Q: The target is a stress responsive protein from Clostridia, possibly a single domain of it, and the binder is a 93-residue minibinder.

Target sequence: MLYHNVMWKFCDAEGKTRDENIEIVRAGLTALPEKISEIKSLTFIKNEVVCDRNFDAMLTVVTENEDDLNAYKVHPEHQKVASYVKKVTSGRAAVDYYK

Starting design: SEKELIEELEKIIEDYLDEMFDNLAEDFDGGNPKYVKRMNLKFIEKLIMKYADSIVDDLLKENGIKPTKKVKKLAKKVLKKALKKKVKKLKKQ

How does this design sit?

A: All structures and binding effects here are computed estimates that only experiments could confirm. Two binder helices lie against a mostly helical stretch of the target. On helix 1, M20, L24 and F28 cover target Q79, V74 and K73, while E19, N23 and D27 make polar contacts. On helix 2, F43, I44, L47, Y51 and I55 run from target D67 past V74 to P76, and K50 and D58 form salt bridges.

Q: The first step is L24M in the binder. What is its predicted effect on binding?

A: Neutral. L24, on helix 1, rests against target K73 and V74, whereas methionine keeps only V74. A flexible hydrophobic side chain seems an adequate substitute. The starting design remains the running best.

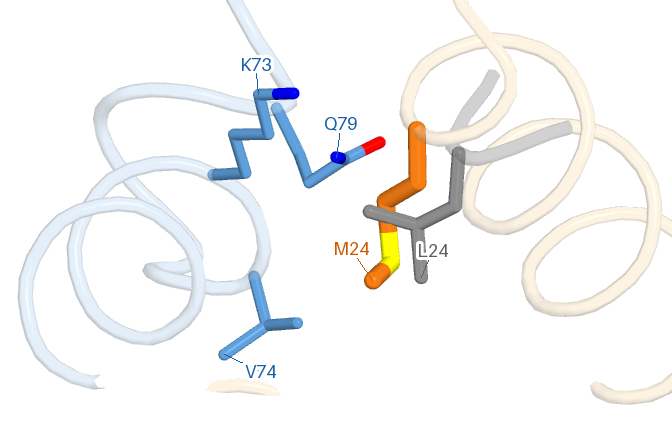
L24M beside target K73, V74 and Q79, with the old side chain gray, the new one orange and target residues blue. Dashes in these pictures mark polar contacts in a single prediction; some don't hold up in repeat predictions, and the text doesn't count them.

Q: Does predicted binding survive L24V with I44A intact?

A: No, it weakens, and the pair is dropped. V24 reaches target K73 but not V74, and A44, on helix 2, gives up isoleucine's contact with V74. Binder Y51 loses V74 too. Uncovering this hydrophobic residue is a plausible cause, though neither mutation can be blamed alone.

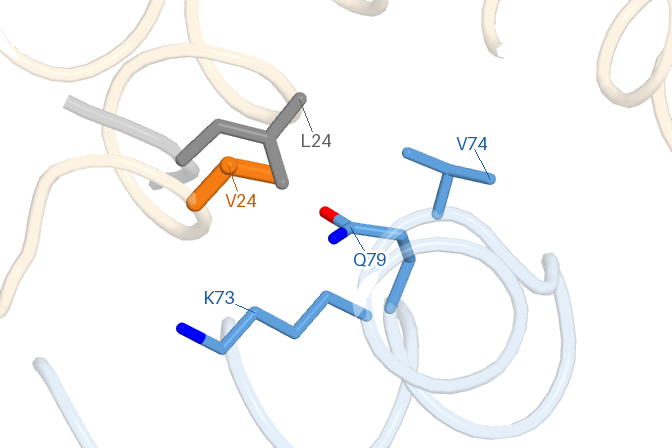
L24V with target K73, V74 and Q79.

Q: In the predictions, does M20F help or hurt?

A: It hurts, so M20 stays. Phenylalanine keeps this helix 1 position against target Q79 and adds V74, but binder Y51 loses its own contact with V74. The rigid ring may disturb the surrounding fit.

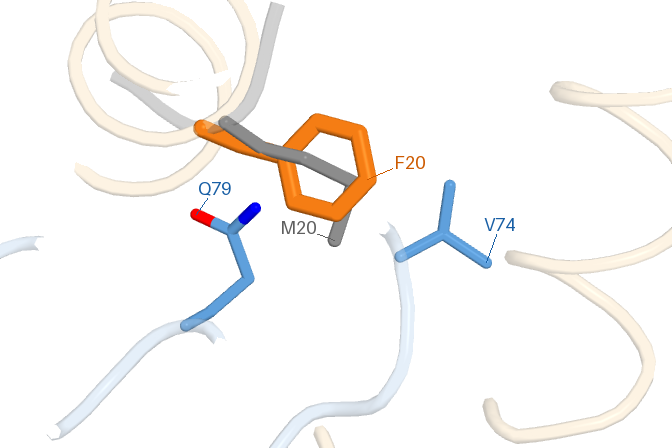
M20F with target V74 and Q79.

Q: Is the variant with M20Q and L47W likely to gain or lose affinity?

A: Likely to lose it, and it is set aside. Q20 still meets target Q79 and adds a hydrogen bond to the V74 backbone. On helix 2, W47 touches target A71 and V74, as leucine does. Small shifts elsewhere mostly add contacts, so these don't explain the loss. Burying a polar amide or a bulky ring could be costly.

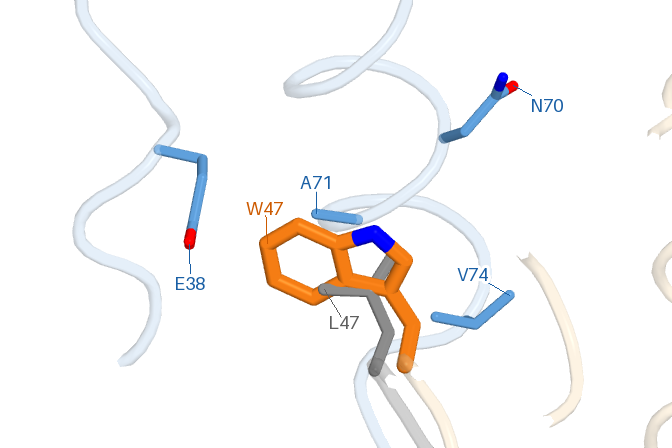
L47W with target E38, N70, A71 and V74.

Q: Rate Y51L with S54Q for predicted binding: helps, hurts, or neutral?

A: Neutral, and the running best stands. Both sit on helix 2. Leucine retains tyrosine's contacts with target V74, H75 and P76, while glutamine settles against P76, which serine only grazes. The mutations may each matter little, or they may offset one another.

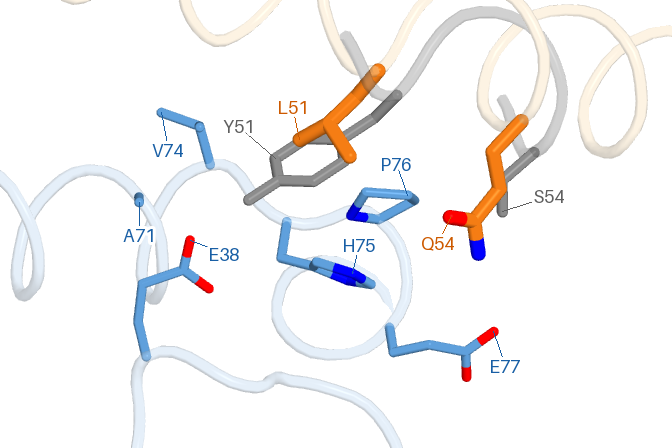
Y51L and S54Q with target V74, H75, P76 and E77.

Q: Is predicted binding diminished in the L24E variant?

A: No, it is about the same, and leucine stays. Glutamate keeps target K73, gives up V74 and hydrogen-bonds to Q79. Nearby, binder N23 gains target A82 but loses its hydrogen bond to K86. The new polar contact may make up for the lost hydrophobic one.

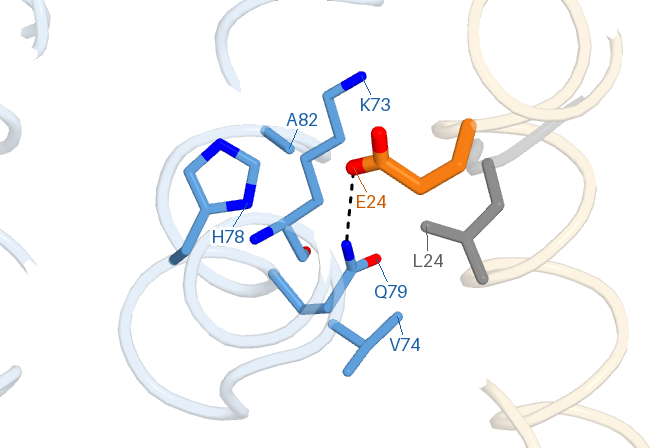
L24E with target K73, V74, H78, Q79 and A82.

Q: What is the predicted effect of L24E together with D58Y?

A: Negative, so neither is kept. E24 makes the same contacts as before. On helix 2, tyrosine still touches target K80 but cannot form aspartate's salt bridge with it. Since L24E alone is neutral, D58Y is the likely culprit. The bridge seems worth more than relief from the neighbouring negative charge of target E77.

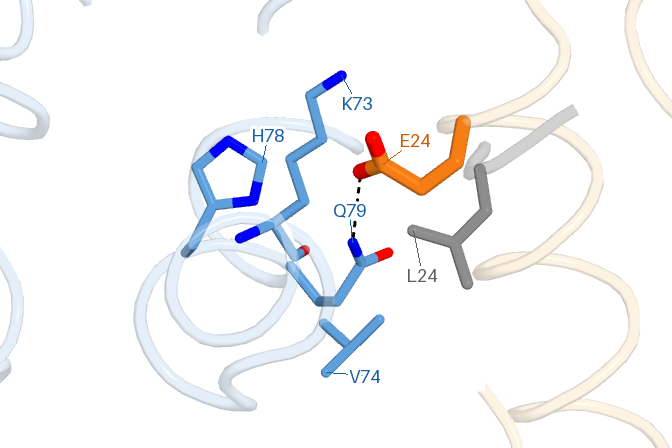
L24E with target K73, V74, H78 and Q79.

Q: Does modelled binding come through E26I and N40D intact?

A: Yes, and it improves, making this the running best. E26, on helix 1, only brushes target K86, whereas isoleucine lies against it, presumably along the lysine's hydrocarbon stem. Binder N23 also picks up target A82. Loop position 40 has no lasting contact as either residue. The visible gain is around I26, but an indirect contribution from D40 cannot be excluded.

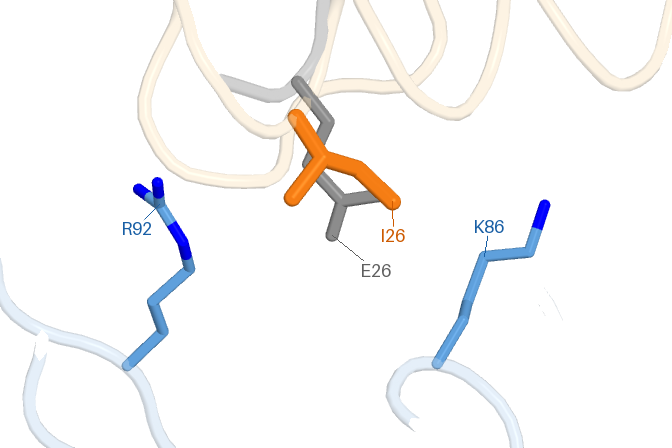
E26I with target K86 and R92.

Q: Are I26L and F28Y expected to help or hurt?

A: Neither, and they are not carried forward. Leucine meets target K86 much as isoleucine does. On helix 1, Y28 exchanges phenylalanine's contact with target K73 for a hydrogen bond to N70, which may be an even trade.

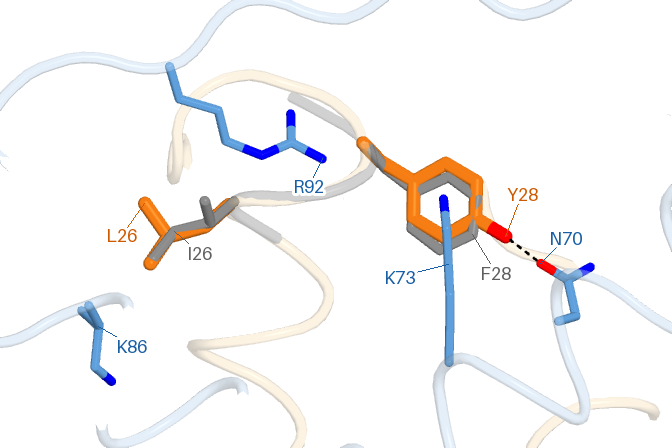
I26L and F28Y with target N70, K73, K86 and R92.

Q: Is S54Q on its own likely to gain or lose affinity?

A: Likely to gain, and it joins the running best. The longer side chain lies against target P76 and hydrogen-bonds to E77, beyond serine's reach. Binder I48 also gains target V74, and binder Y51 hydrogen-bonds to target E38. Neither hydrogen bond appears in the earlier pairing with Y51L, which may explain the different result, although the background differs too.

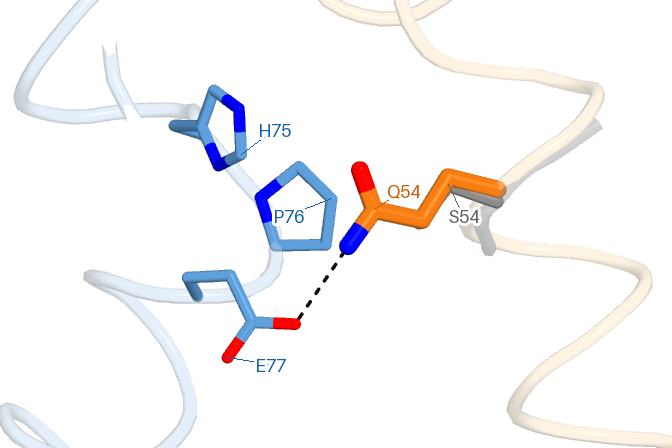
S54Q with target H75, P76 and E77.

Q: How do the predictions rate I26L alone: helpful, harmful, or neutral?

A: Neutral, so I26 remains. Both side chains rest on target K86. Elsewhere, binder D27 gains a backbone hydrogen bond to target R92, and binder D22 loses a salt bridge with K86. Position 26 appears to accept either hydrophobic shape.

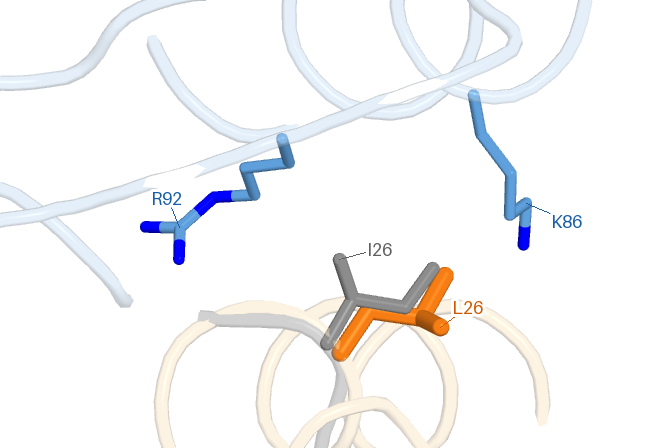
I26L with target K86 and R92.

Q: Do M20V and F43L diminish predicted binding?

A: No, they enhance it, and both enter the running best. Valine keeps methionine's contact with target Q79. On helix 2, L43 meets target N70 where phenylalanine meets D67. A few contacts disappear, including the hydrogen bond from binder Y51 to target E38, so the gain has no obvious source. Smaller hydrophobic residues may let the helices seat better, but the credit belongs to the pair.

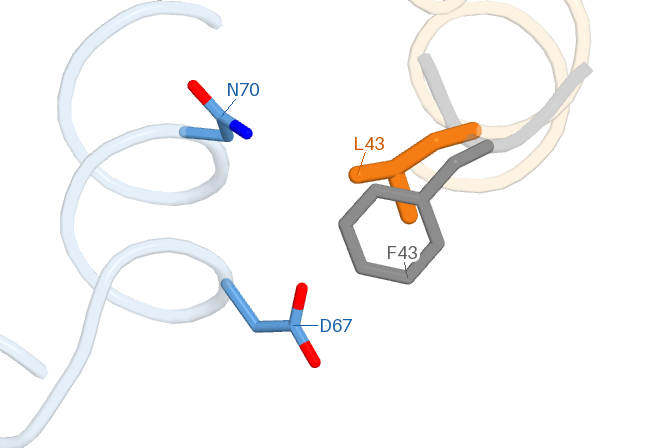
F43L with target D67 and N70.

Q: What is the computed effect of L24W with F28W?

A: Negative, and the running best holds. W24 keeps target V74 but swaps K73 for N70, while W28 keeps K73 and swaps N70 for L69. Binder D22 and D27 gain polar contacts, yet these don't rescue it. Two large rings a helical turn apart may crowd this patch.

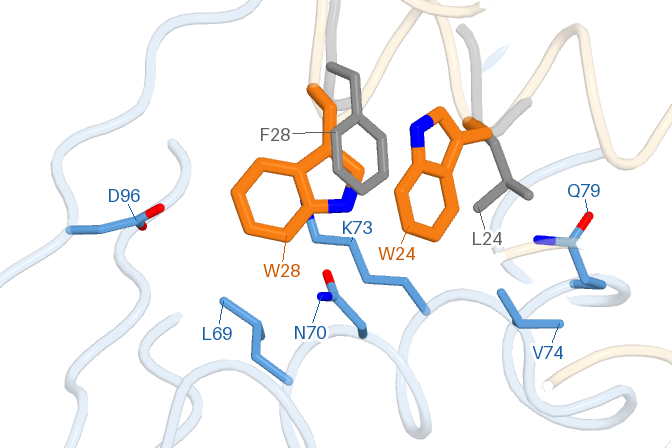
L24W and F28W with target L69, N70, K73 and V74.

Q: Is binding expected to survive F28Y with I48Q intact?

A: No, it weakens, and both are discarded. Y28 keeps target K73 and hydrogen-bonds to N70, which F28 simply touches. On helix 2, Q48 presses against target V74, which isoleucine only skims here. F28Y is tolerated in its earlier pairing, so suspicion falls on placing a polar amide against valine, though I48Q is never seen alone.

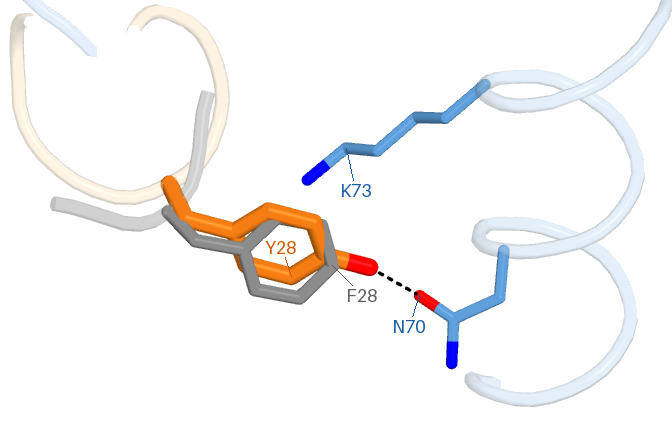
F28Y with target N70 and K73.

Q: Do D27Q and Y51F help or hurt predicted binding?

A: Neither, so the running best is unchanged. On helix 1, glutamine loses aspartate's salt bridge with target R92 and has only glancing contact with it and K73. F51 keeps target H75 and P76 but loses V74. Apparently neither that bridge nor the tyrosine hydroxyl is essential here.

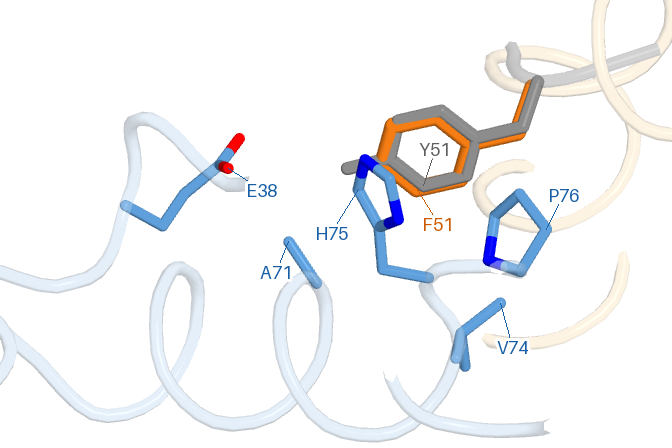
Y51F with target E38, A71, V74, H75 and P76.

Q: Is the variant with L47V and E62R likely to gain or lose affinity?

A: Likely to lose it, and the pair is left out. The shorter V47 keeps target A71 and V74 but misses N70. Further along helix 2, R62 loses glutamate's faint contact with target K80 and brings a positive charge to that region. Binder K50 also loses its salt bridge with target E38, and binder Q54 lifts off target P76. Helix 2 may sit less well, through either mutation or both.

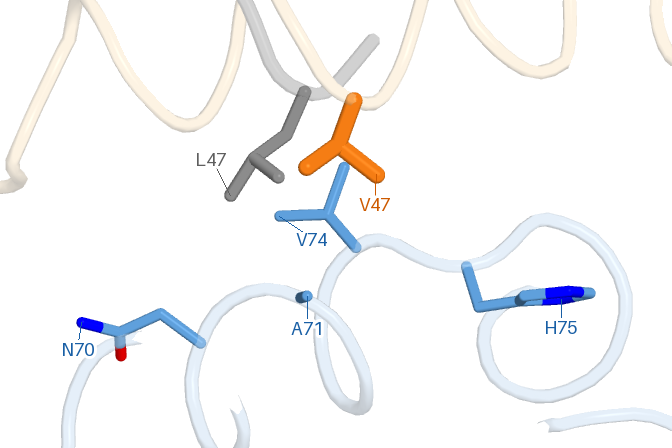
L47V with target N70, A71, V74 and H75.

Q: Which design is best overall?

A: The one carrying M20V, E26I, N40D, F43L and S54Q. It is predicted to bind far better than the start, and its interface is modelled with confidence.

Final design: SEKELIEELEKIIEDYLDEVFDNLAIDFDGGNPKYVKRMDLKLIEKLIMKYADQIVDDLLKENGIKPTKKVKKLAKKVLKKALKKKVKKLKKQ

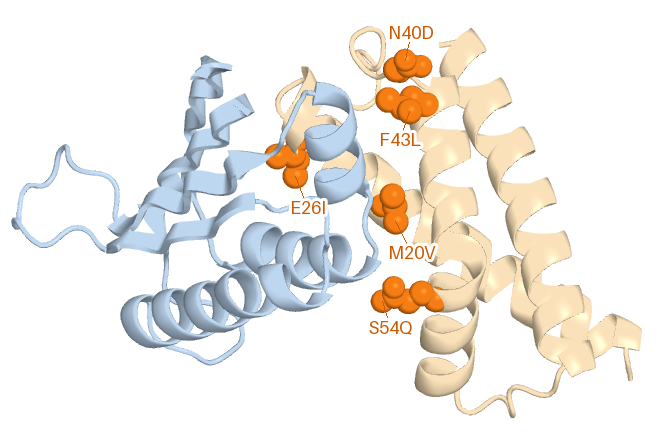
The final complex, with the target pale blue, the binder pale orange and side chains that differ from the start as orange spheres.

Q: What does this target want from a binder?

A: The predictions favor medium-sized hydrophobic side chains around target N70, A71 and V74, supplied by binder L24, L43, I44 and L47, though position 24 also tolerates methionine or glutamate. They favor compact V20 against target Q79, at least alongside L43, and isoleucine or leucine at 26 against target K86. Binder F28 covers target K73, while binder Y51 and I55 cover target P76, with leucine or phenylalanine tolerated at 51 in the pairs tried.

Around that core, the clearest predicted preferences are glutamine at 54, reaching target E77, and aspartate at 58, pairing with target K80. Binder E19 and N23 hold target S83 and K86, and binder K50 pairs with target E38, though none of the three is varied.

The predictions disfavor phenylalanine at 20 and tyrosine at 58. Judging only from paired mutations, they also argue against tryptophan at 24, 28 or 47, against shortening the side chains around target V74, and against glutamine at 20 or 48.